Researcher: The target is a chemosensory protein from Ditrysia, possibly just one domain of it, and the binder is a nanobody.

Target sequence: MLAVCFLVYIVTPVLSDYYNPRYDDFDINPLIENDRILVSYSKCFLDQGPCTPEAKDFKKVIPEALESSCGKCSPKQKQLIKTVIRAIIAAHPYTWDQLVNKYDGEKKHRETFNKFLEEKDR

Starting nanobody: EVQLVESGGGLVQPGGSLTLSCAASGFTSPPPFMAWYRQAPGKKRELVAYIFGPDNTLYMKSVKGRFTISRDNAKNSVYLQMNSLRAEDTAVYYCAAYDLLTQKIYWGQGTLVTVSS

Structure prediction before any mutation:
Amino acid sequence: MLAVCFLVYIVTPVLSDYYNPRYDDFDINPLIENDRILVSYSKCFLDQGPCTPEAKDFKKVIPEALESSCGKCSPKQKQLIKTVIRAIIAAHPYTWDQLVNKYDGEKKHRETFNKFLEEKDR
Amino acid sequence: EVQLVESGGGLVQPGGSLTLSCAASGFTSPPPFMAWYRQAPGKKRELVAYIFGPDNTLYMKSVKGRFTISRDNAKNSVYLQMNSLRAEDTAVYYCAAYDLLTQKIYWGQGTLVTVSS
């Protein structure tokens, strides 16, 4: 009797999975080093141009990642995301303003997002 | 009032070195994002390198391995060490800082770098 009760409680699933781990090693160097590619990804996210399969996957999770401060991002994914965002800010600050206004138009997440972006890389 | 003041530009021979400096003032805390841009005659201003926080850096392909960006928050300064200079590095170099909260970019006045034999 007690053994059956323990099995039921022990089998409860853990619900804290990261986003697909195949993206932990996504090569961002083409994005960072090639302005044309960086602009193309930005246009995809703004609904102003076509999306690669990878960009389409990234775009789908932007609202959830913003709301959770990348809570489901693996440590490697957080580093990749921060690096790409910093590159957009540096090369295309007006495009970055458009992205912020599109995805956080109600200004709900500005402080938490800026803290995420300012975190030290360790 | 936010101010960015560049210095260290000048005339140098190909293969030579220069260090550019940018002194920042008027920020309430050290800006987390600072960058160097350059504008050659007849060209659009382009990113050279950025530094975010103490040591997160990125370089454009044409300068990687030759240029180093660094900062000293105690002096509110950012630097660009330029080595192995080439004629195509000739440009006016601008320091910039981006305010994440107001989404405003601040520019320095520029400093001219001329690489000529």
């Amino acid at each position: 009797m007690l053994a059956v009760c323990f099995l039921v409680y022990i089998v409860t699933p853990v619900l804290s999975d990261y986003y697909n781990p195949r993206y932990d090693d996504f090569d961002i160097n083409p994005l960072i080093e090639n302005d044309r590619i960086l602009v193309s990804y930005s246009k995809c996210f703004l609904d102003q141009g076509p999306c690669t399969p990878e960009a389409k996957d990234f775009k789908k999770v932007i609202p959830e990642a913003l709301e959770s401060s990348c809570g489901k991002c693996s440590p490697k994914q957080k580093q990749l995301i921060k690096t790409v965002i910093r590159a957009i800010i540096a090369a295309h600050p007006y495009t970055w303003d458009q992205l912020v206004n599109k995805y956080d138009g109600e200004k709900k997440h500005r402080e938490t997002f800026n803290k995420f972006l300012e975190e030290k890389d360790r | 009032e936010v101010q960015l003041v560049e210095s260290g530009g000048g005339l140098v021979q190909p293969g030579g070195s220069l260090t550019l400096s940018c002194a920042a003032s008027g920020f309430t805390s050290p800006p987390p994002f600072m960058a160097w841009y350059r504008q050659a005659p007849g060209k659009k201003r382009e990113l050279v390198a950025y530094i975010f926080g103490p040591d997160n850096t990125l370089y454009m392909k044409s300068v990687k391995g030759r240029f180093t960006i660094s900062r000293d928050n105690a002096k509110n300064s950012v630097y660009l060490q330029m080595n192995s200079l080439r004629a195509e590095d000739t440009a006016v170099y601008y320091c910039a800082a981006y305010d994440l909260l107001t989404q405003k970019i601040y520019w320095g006045q520029g400093t001219l770098v001329t690489v000529s034999s």

How does this design sit?

Modeller: All structures and binding effects here are computed, and none is measured. Numbering runs sequentially along each chain, without an antibody scheme.

The nanobody covers a mostly helical surface. Its F33 in CDR1, framework residues Y37 and L47, and Y50 in CDR2 gather around target A90. Also in CDR2, F52 lies against target R86, L117 and E118, and L58 meets target I32. In CDR3, Y98 rests on target I89, P93 and W96 and hydrogen-bonds to D97, while binder L100 reaches target N114, L117 and E118.

Researcher: The first round makes the replacements Y98F+L100E in the nanobody's CDR3. What happens?

Modeller: The pair is predicted to be strongly deleterious, leaving no reliable pose. Phenylalanine lacks the hydroxyl for bonding to target D97, and glutamate would put negative charge beside target E118. Either could be responsible. The starting design remains the incumbent, the best so far, on which each round builds.

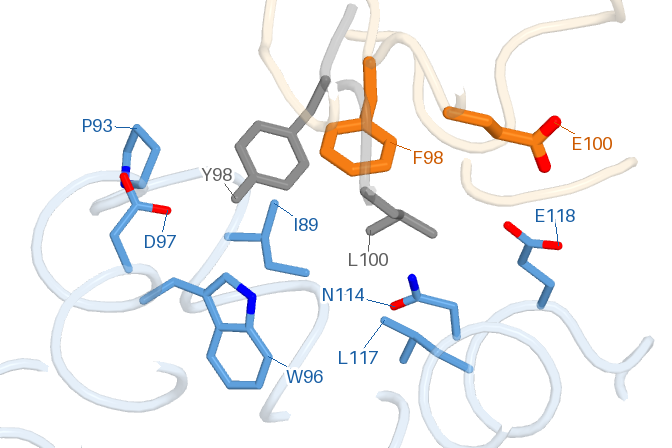
Y98F+L100E laid onto the earlier pose near target I89, W96, D97 and E118, with old side chains gray, new ones orange and target residues blue. The close-ups each come from a single predicted structure, whose polar contacts are dashed; the text follows the consensus of the predictions, so the two can differ.

Researcher: What about F33M+F52M, in CDR1 and CDR2?

Modeller: That is predicted to be neutral, so the incumbent stays. Binder M33 keeps target I89 and A90 and adds R86, while M52 keeps target R86 and E118 but loses L117. Flexible nonpolar chains seem able to stand in for these rings.

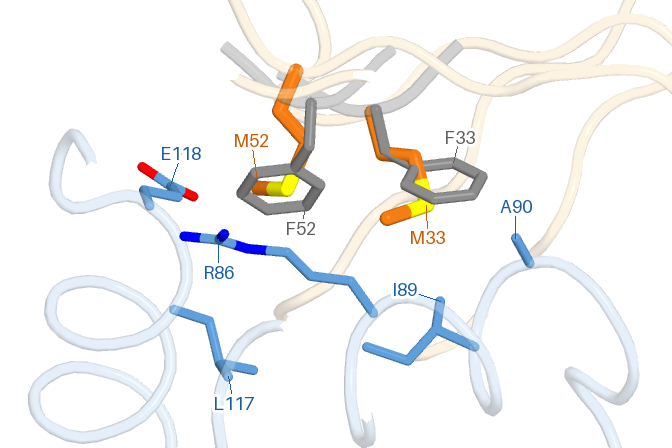
F33M+F52M beside target R86, I89, A90, L117 and E118.

Researcher: And P32A+F33L, both in CDR1?

Modeller: This pair is predicted to be beneficial and becomes the incumbent. Alanine only grazes target E118, where proline rested. Leucine retains target I89 and A90 and reaches R86. Methionine reached R86 too, in a neutral pair, so that contact is an incomplete explanation, and neither replacement can take sole credit.

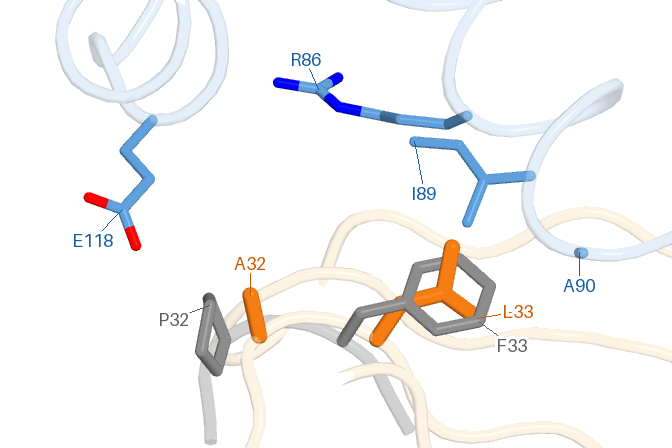
P32A+F33L with target R86, I89, A90 and E118.

Researcher: How does F52I fare in CDR2?

Modeller: The prediction is neutral, and F52 stays. Isoleucine holds target R86 and L117 but lets go of E118. Binder N56 gains hydrogen bonds to the target backbone at E119 and D121, while binder L33 loses target A90. The gains and losses may cancel.

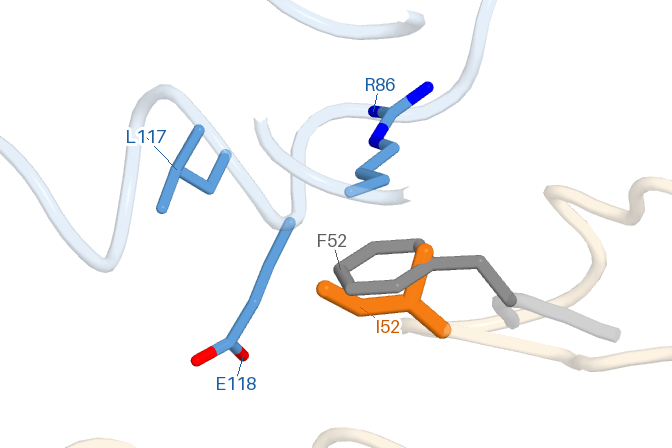
F52I against target R86, L117 and E118.

Researcher: What does Y50N+Y98W do, across CDR2 and CDR3?

Modeller: A strongly deleterious effect is predicted, with no dependable placement, and the pair is dropped. Asparagine would remove the ring covering target R86, A87 and A90, while tryptophan might crowd target I89 and W96. Their effects cannot be separated.

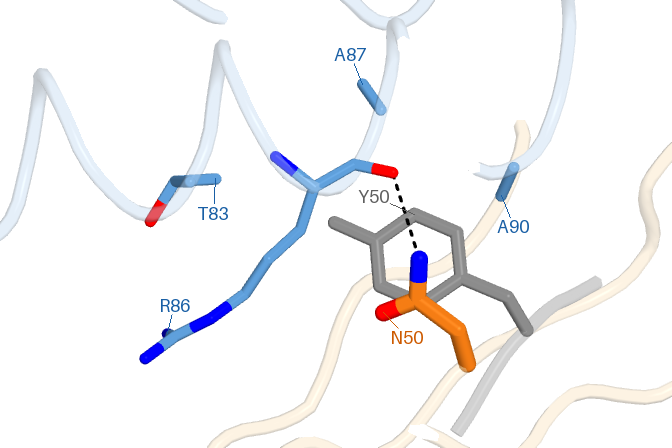
Y50N near target T83, R86, A87 and A90.

Researcher: And Y98L on its own?

Modeller: It is predicted to be beneficial and joins the incumbent. Tyrosine lay against target I89 and W96, with a hydrogen bond to the latter, whereas leucine touches A90. Binder F52 loses target L117 and E118, but L58 gains target A87, and framework K61 and K64 engage target E33. The smaller side chain may let the nanobody settle toward E33.

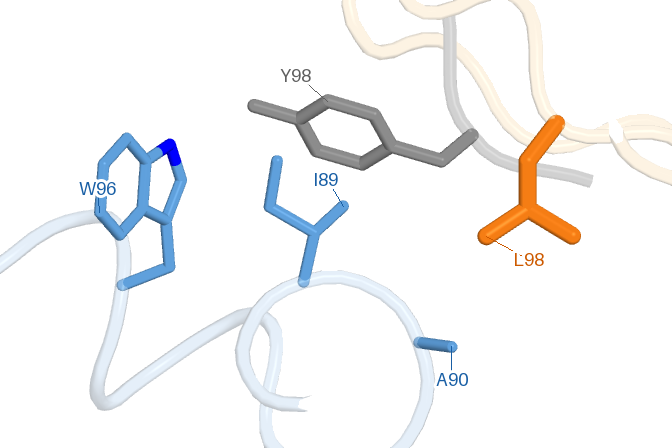
Y98L with target I89, A90 and W96.

Researcher: What follows from L100K, further along CDR3?

Modeller: Lysine is predicted to be strongly deleterious, and no convincing complex emerges. Leucine, which stays, nestles against target R86, I89 and E118, its backbone bonding to E118. Although lysine could pair with that glutamate, a charge probably fits poorly beside I89 and R86.

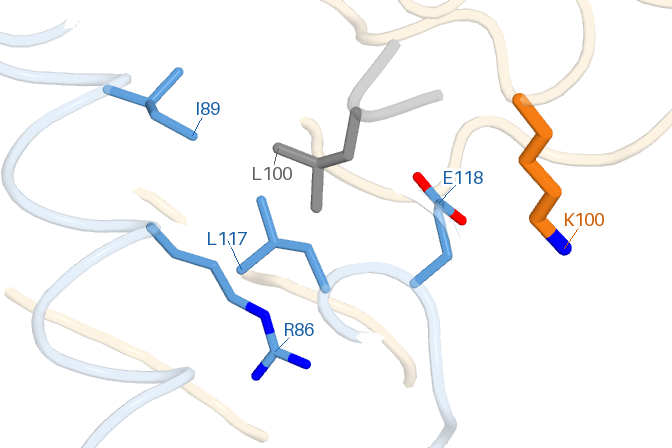
L100K laid onto the earlier pose among target R86, I89, L117 and E118.

Researcher: Back in CDR2, what about F52D?

Modeller: The predicted effect is strongly deleterious, with the pose unresolved, so F52 is retained. Its ring leans on target R86. Aspartate might offer a salt bridge, but it removes nonpolar surface and would sit near target E118, E119 and D121. The tolerance of methionine and isoleucine suggests that nonpolar bulk matters here.

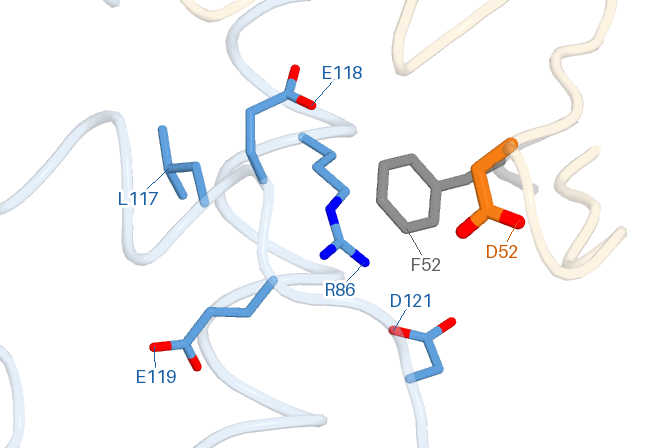
F52D laid onto the earlier pose near target R86, L117, E118, E119 and D121.

Researcher: How does L101Y in CDR3 compare?

Modeller: It comes out neutral in the prediction and is not kept. Leucine touches target K115 and E118 and bonds through its backbone to N114, while tyrosine lies against target E111 and N114. Binder L100 loses target R86 and its backbone bond to E118, but F52 regains target E118, perhaps compensating.

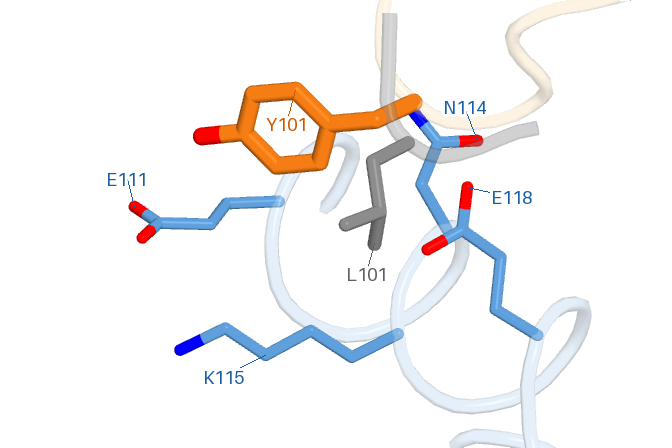
L101Y beside target E111, N114, K115 and E118.

Researcher: And L58I+L101D, in CDR2 and CDR3?

Modeller: Together they are predicted to be deleterious, and the incumbent stands. Isoleucine keeps target I32 but misses A87. Aspartate hydrogen-bonds to target N114 and, through its backbone, R110, but gives up leucine's contact with K115 and E118. Both sacrifice packing, so this round cannot assign the cost.

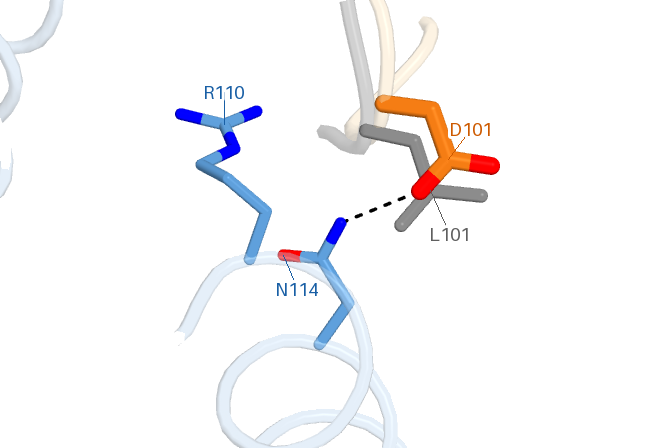
L101D near target R110 and N114, with the old binder laid onto the new pose.

Researcher: What does L100R do?

Modeller: Arginine is predicted to be strongly deleterious, gives no trustworthy pose and is discarded. It would put a bulky positive group where leucine meets target R86 and I89. As with lysine, nearby target E118 apparently cannot make charge acceptable.

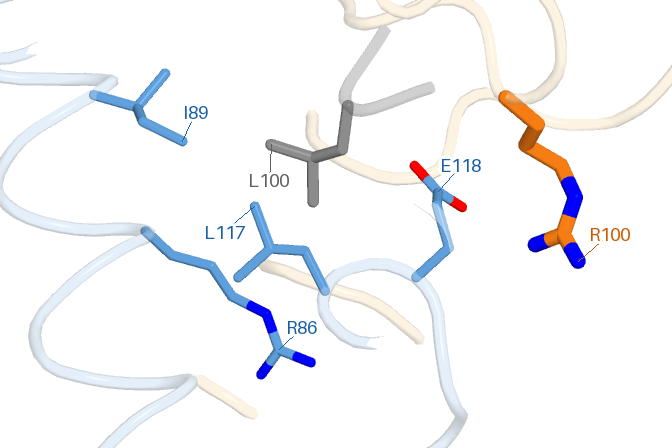
L100R laid onto the earlier pose beside target R86, I89, L117 and E118.

Researcher: What about Y50H+L58S, both in CDR2?

Modeller: The prediction is deleterious, so neither is kept. Histidine retains target A90 but loses R86 and A87, and serine makes no lasting contact where leucine met target I32 and A87. The nanobody shifts, and its K61 and K64 leave target E33. The larger side chains may together brace that edge.

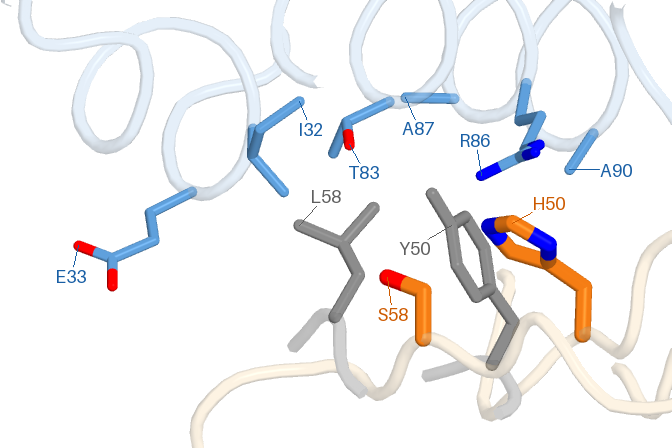
Y50H+L58S with target I32, E33, T83, R86, A87 and A90.

Researcher: And N56D, in the same loop?

Modeller: This replacement is predicted to be neutral, and N56 stays. Asparagine hydrogen-bonds to target D121. Aspartate forms a salt bridge with target R86 but sits close to the negative D121, so attraction and repulsion plausibly offset each other.

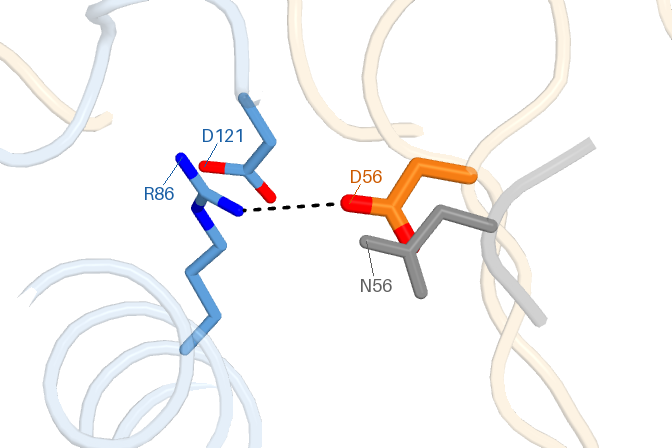
N56D with target R86 and D121.

Researcher: What happens with L101D alone?

Modeller: Alone, it is predicted to be deleterious and is set aside. Aspartate bonds to target N114 but loses K115 and E118. Binder L100 also loses target R86 and its backbone bond to E118, though that happened with the neutral tyrosine too. The likelier cost is trading a large side chain for a small acid near an acidic stretch.

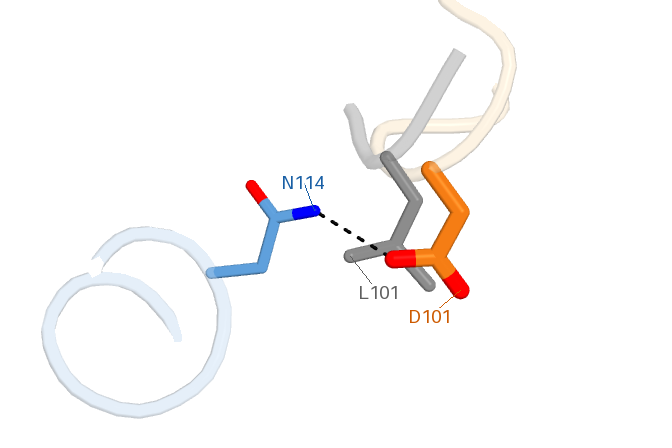
L101D beside target N114, with the old binder laid onto the new pose.

Researcher: How about T102I, next door in CDR3?

Modeller: Isoleucine is predicted to be beneficial and enters the incumbent. Neither it nor threonine touches the target consistently, so direct contact does not explain this. Binder F52 gains target E118 and L100 gains target L117, while Q103 loses its packing against target W96. An effect on loop shape is possible.

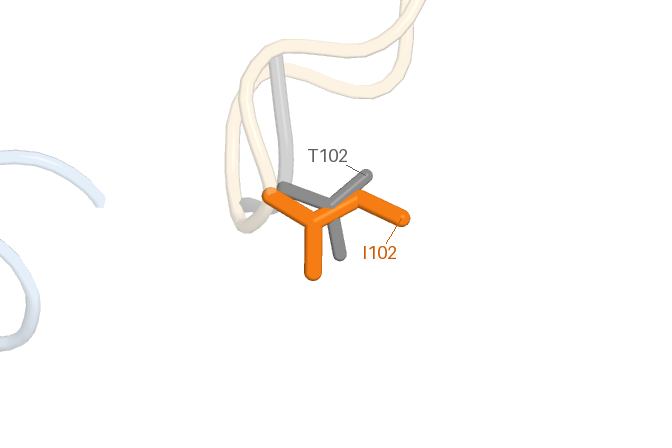
T102I, with no target residue close enough to be drawn.

Researcher: What does F52I+L98N give?

Modeller: A deleterious result is predicted, leaving the incumbent unchanged. Binder I52 touches target R86, L117 and E118, but N98 gives up target A90 and only brushes I89 and P93. The pose moves, and the framework loses target E33. F52I was neutral earlier, which points toward L98N, although the background differed.

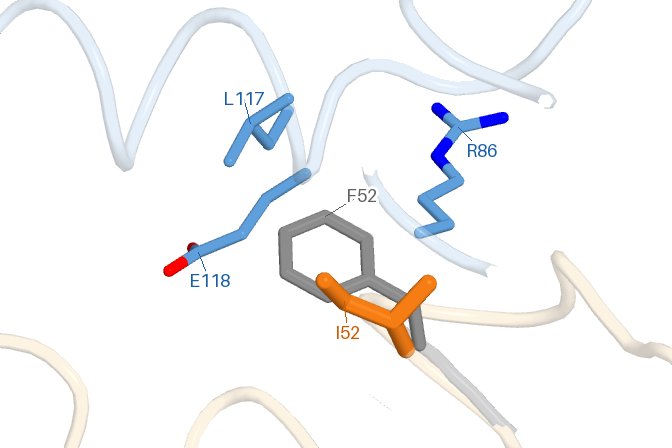
F52I near target R86, L117 and E118, with the old binder laid onto the new pose.

Researcher: And L58R in CDR2?

Modeller: It is predicted to be deleterious, so leucine remains. Arginine keeps target I32 but loses A87. As the nanobody shifts, its Y50 also loses A87, Y37 stops resting on target A90, and K61 loses its backbone bond with target E33. Leucine's fit between I32 and A87 seems to steady this side.

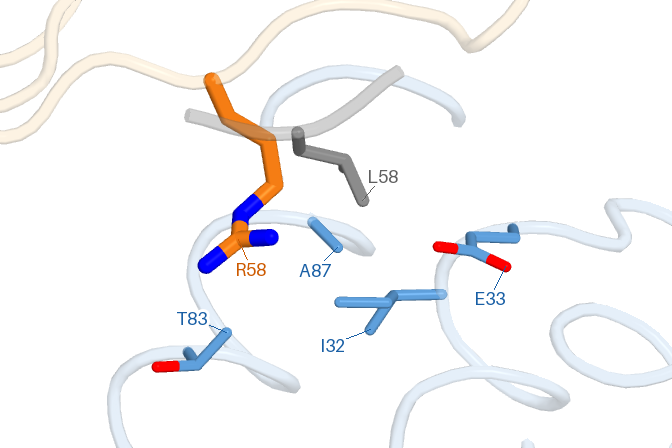
L58R with target I32, E33, T83 and A87.

Researcher: What about L100H in CDR3?

Modeller: Histidine is predicted to be strongly deleterious and is not adopted. It keeps target I89 and L117 and adds a hydrogen bond to N114, but loses R86 and E118. The binder's framework also parts from target E33. A polar ring appears to be a poor substitute for leucine, even with a new bond.

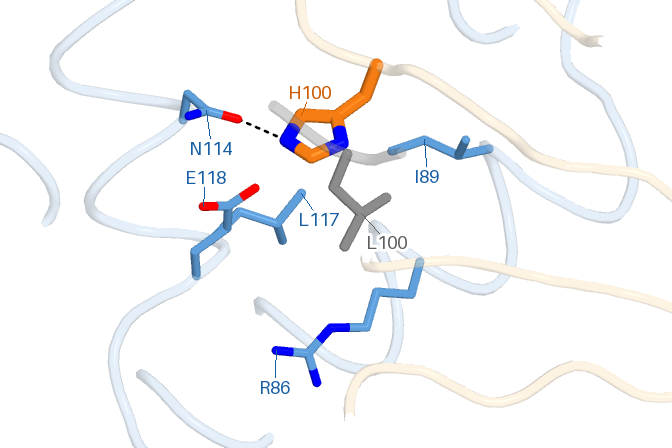
L100H among target R86, I89, N114, L117 and E118.

Researcher: Which design ranks highest overall?

Modeller: The one carrying P32A+F33L+Y98L+T102I. It is predicted to be far better than the start, though its modelled interface is only moderately certain.

Final nanobody: EVQLVESGGGLVQPGGSLTLSCAASGFTSPPALMAWYRQAPGKKRELVAYIFGPDNTLYMKSVKGRFTISRDNAKNSVYLQMNSLRAEDTAVYYCAALDLLIQKIYWGQGTLVTVSS

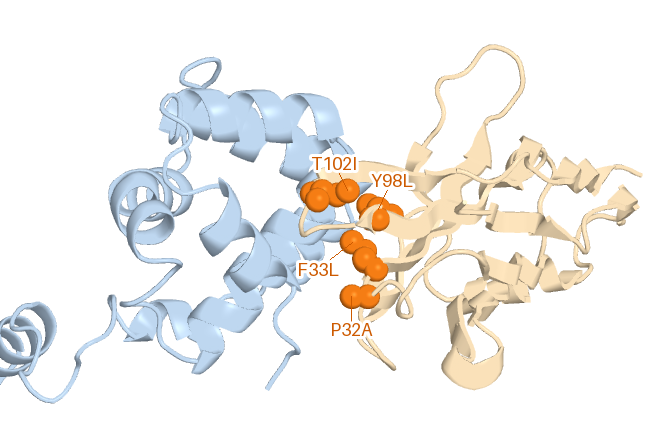
The whole final complex, with the target pale blue, the binder pale orange and side chains that differ from the start as orange spheres.

Researcher: So what does this target want from a binder?

Modeller: The predictions favor nonpolar cover over target R86, A87, I89, A90 and L117. Binder L100 looks especially demanding, since every charged or polar replacement there fares far worse. Position 52 suits a sizeable hydrophobic side chain, aromatic or not. Binder Y37, L47 and Y50 surround target A90, with leucine preferred to tyrosine at 98. Leucine at 58 spans target I32 and A87, alongside framework K61 and K64 contacts with target E33.

At the binder's margins, the predictions favor A32 with L33, isoleucine at 102, and leucine or tyrosine at 101. They disfavor aspartate at 52 or 101, arginine at 58, and shrinking 50 and 58 together. Although this site is rich in charged residues, no added charge is predicted to improve binding, even one that forms a salt bridge.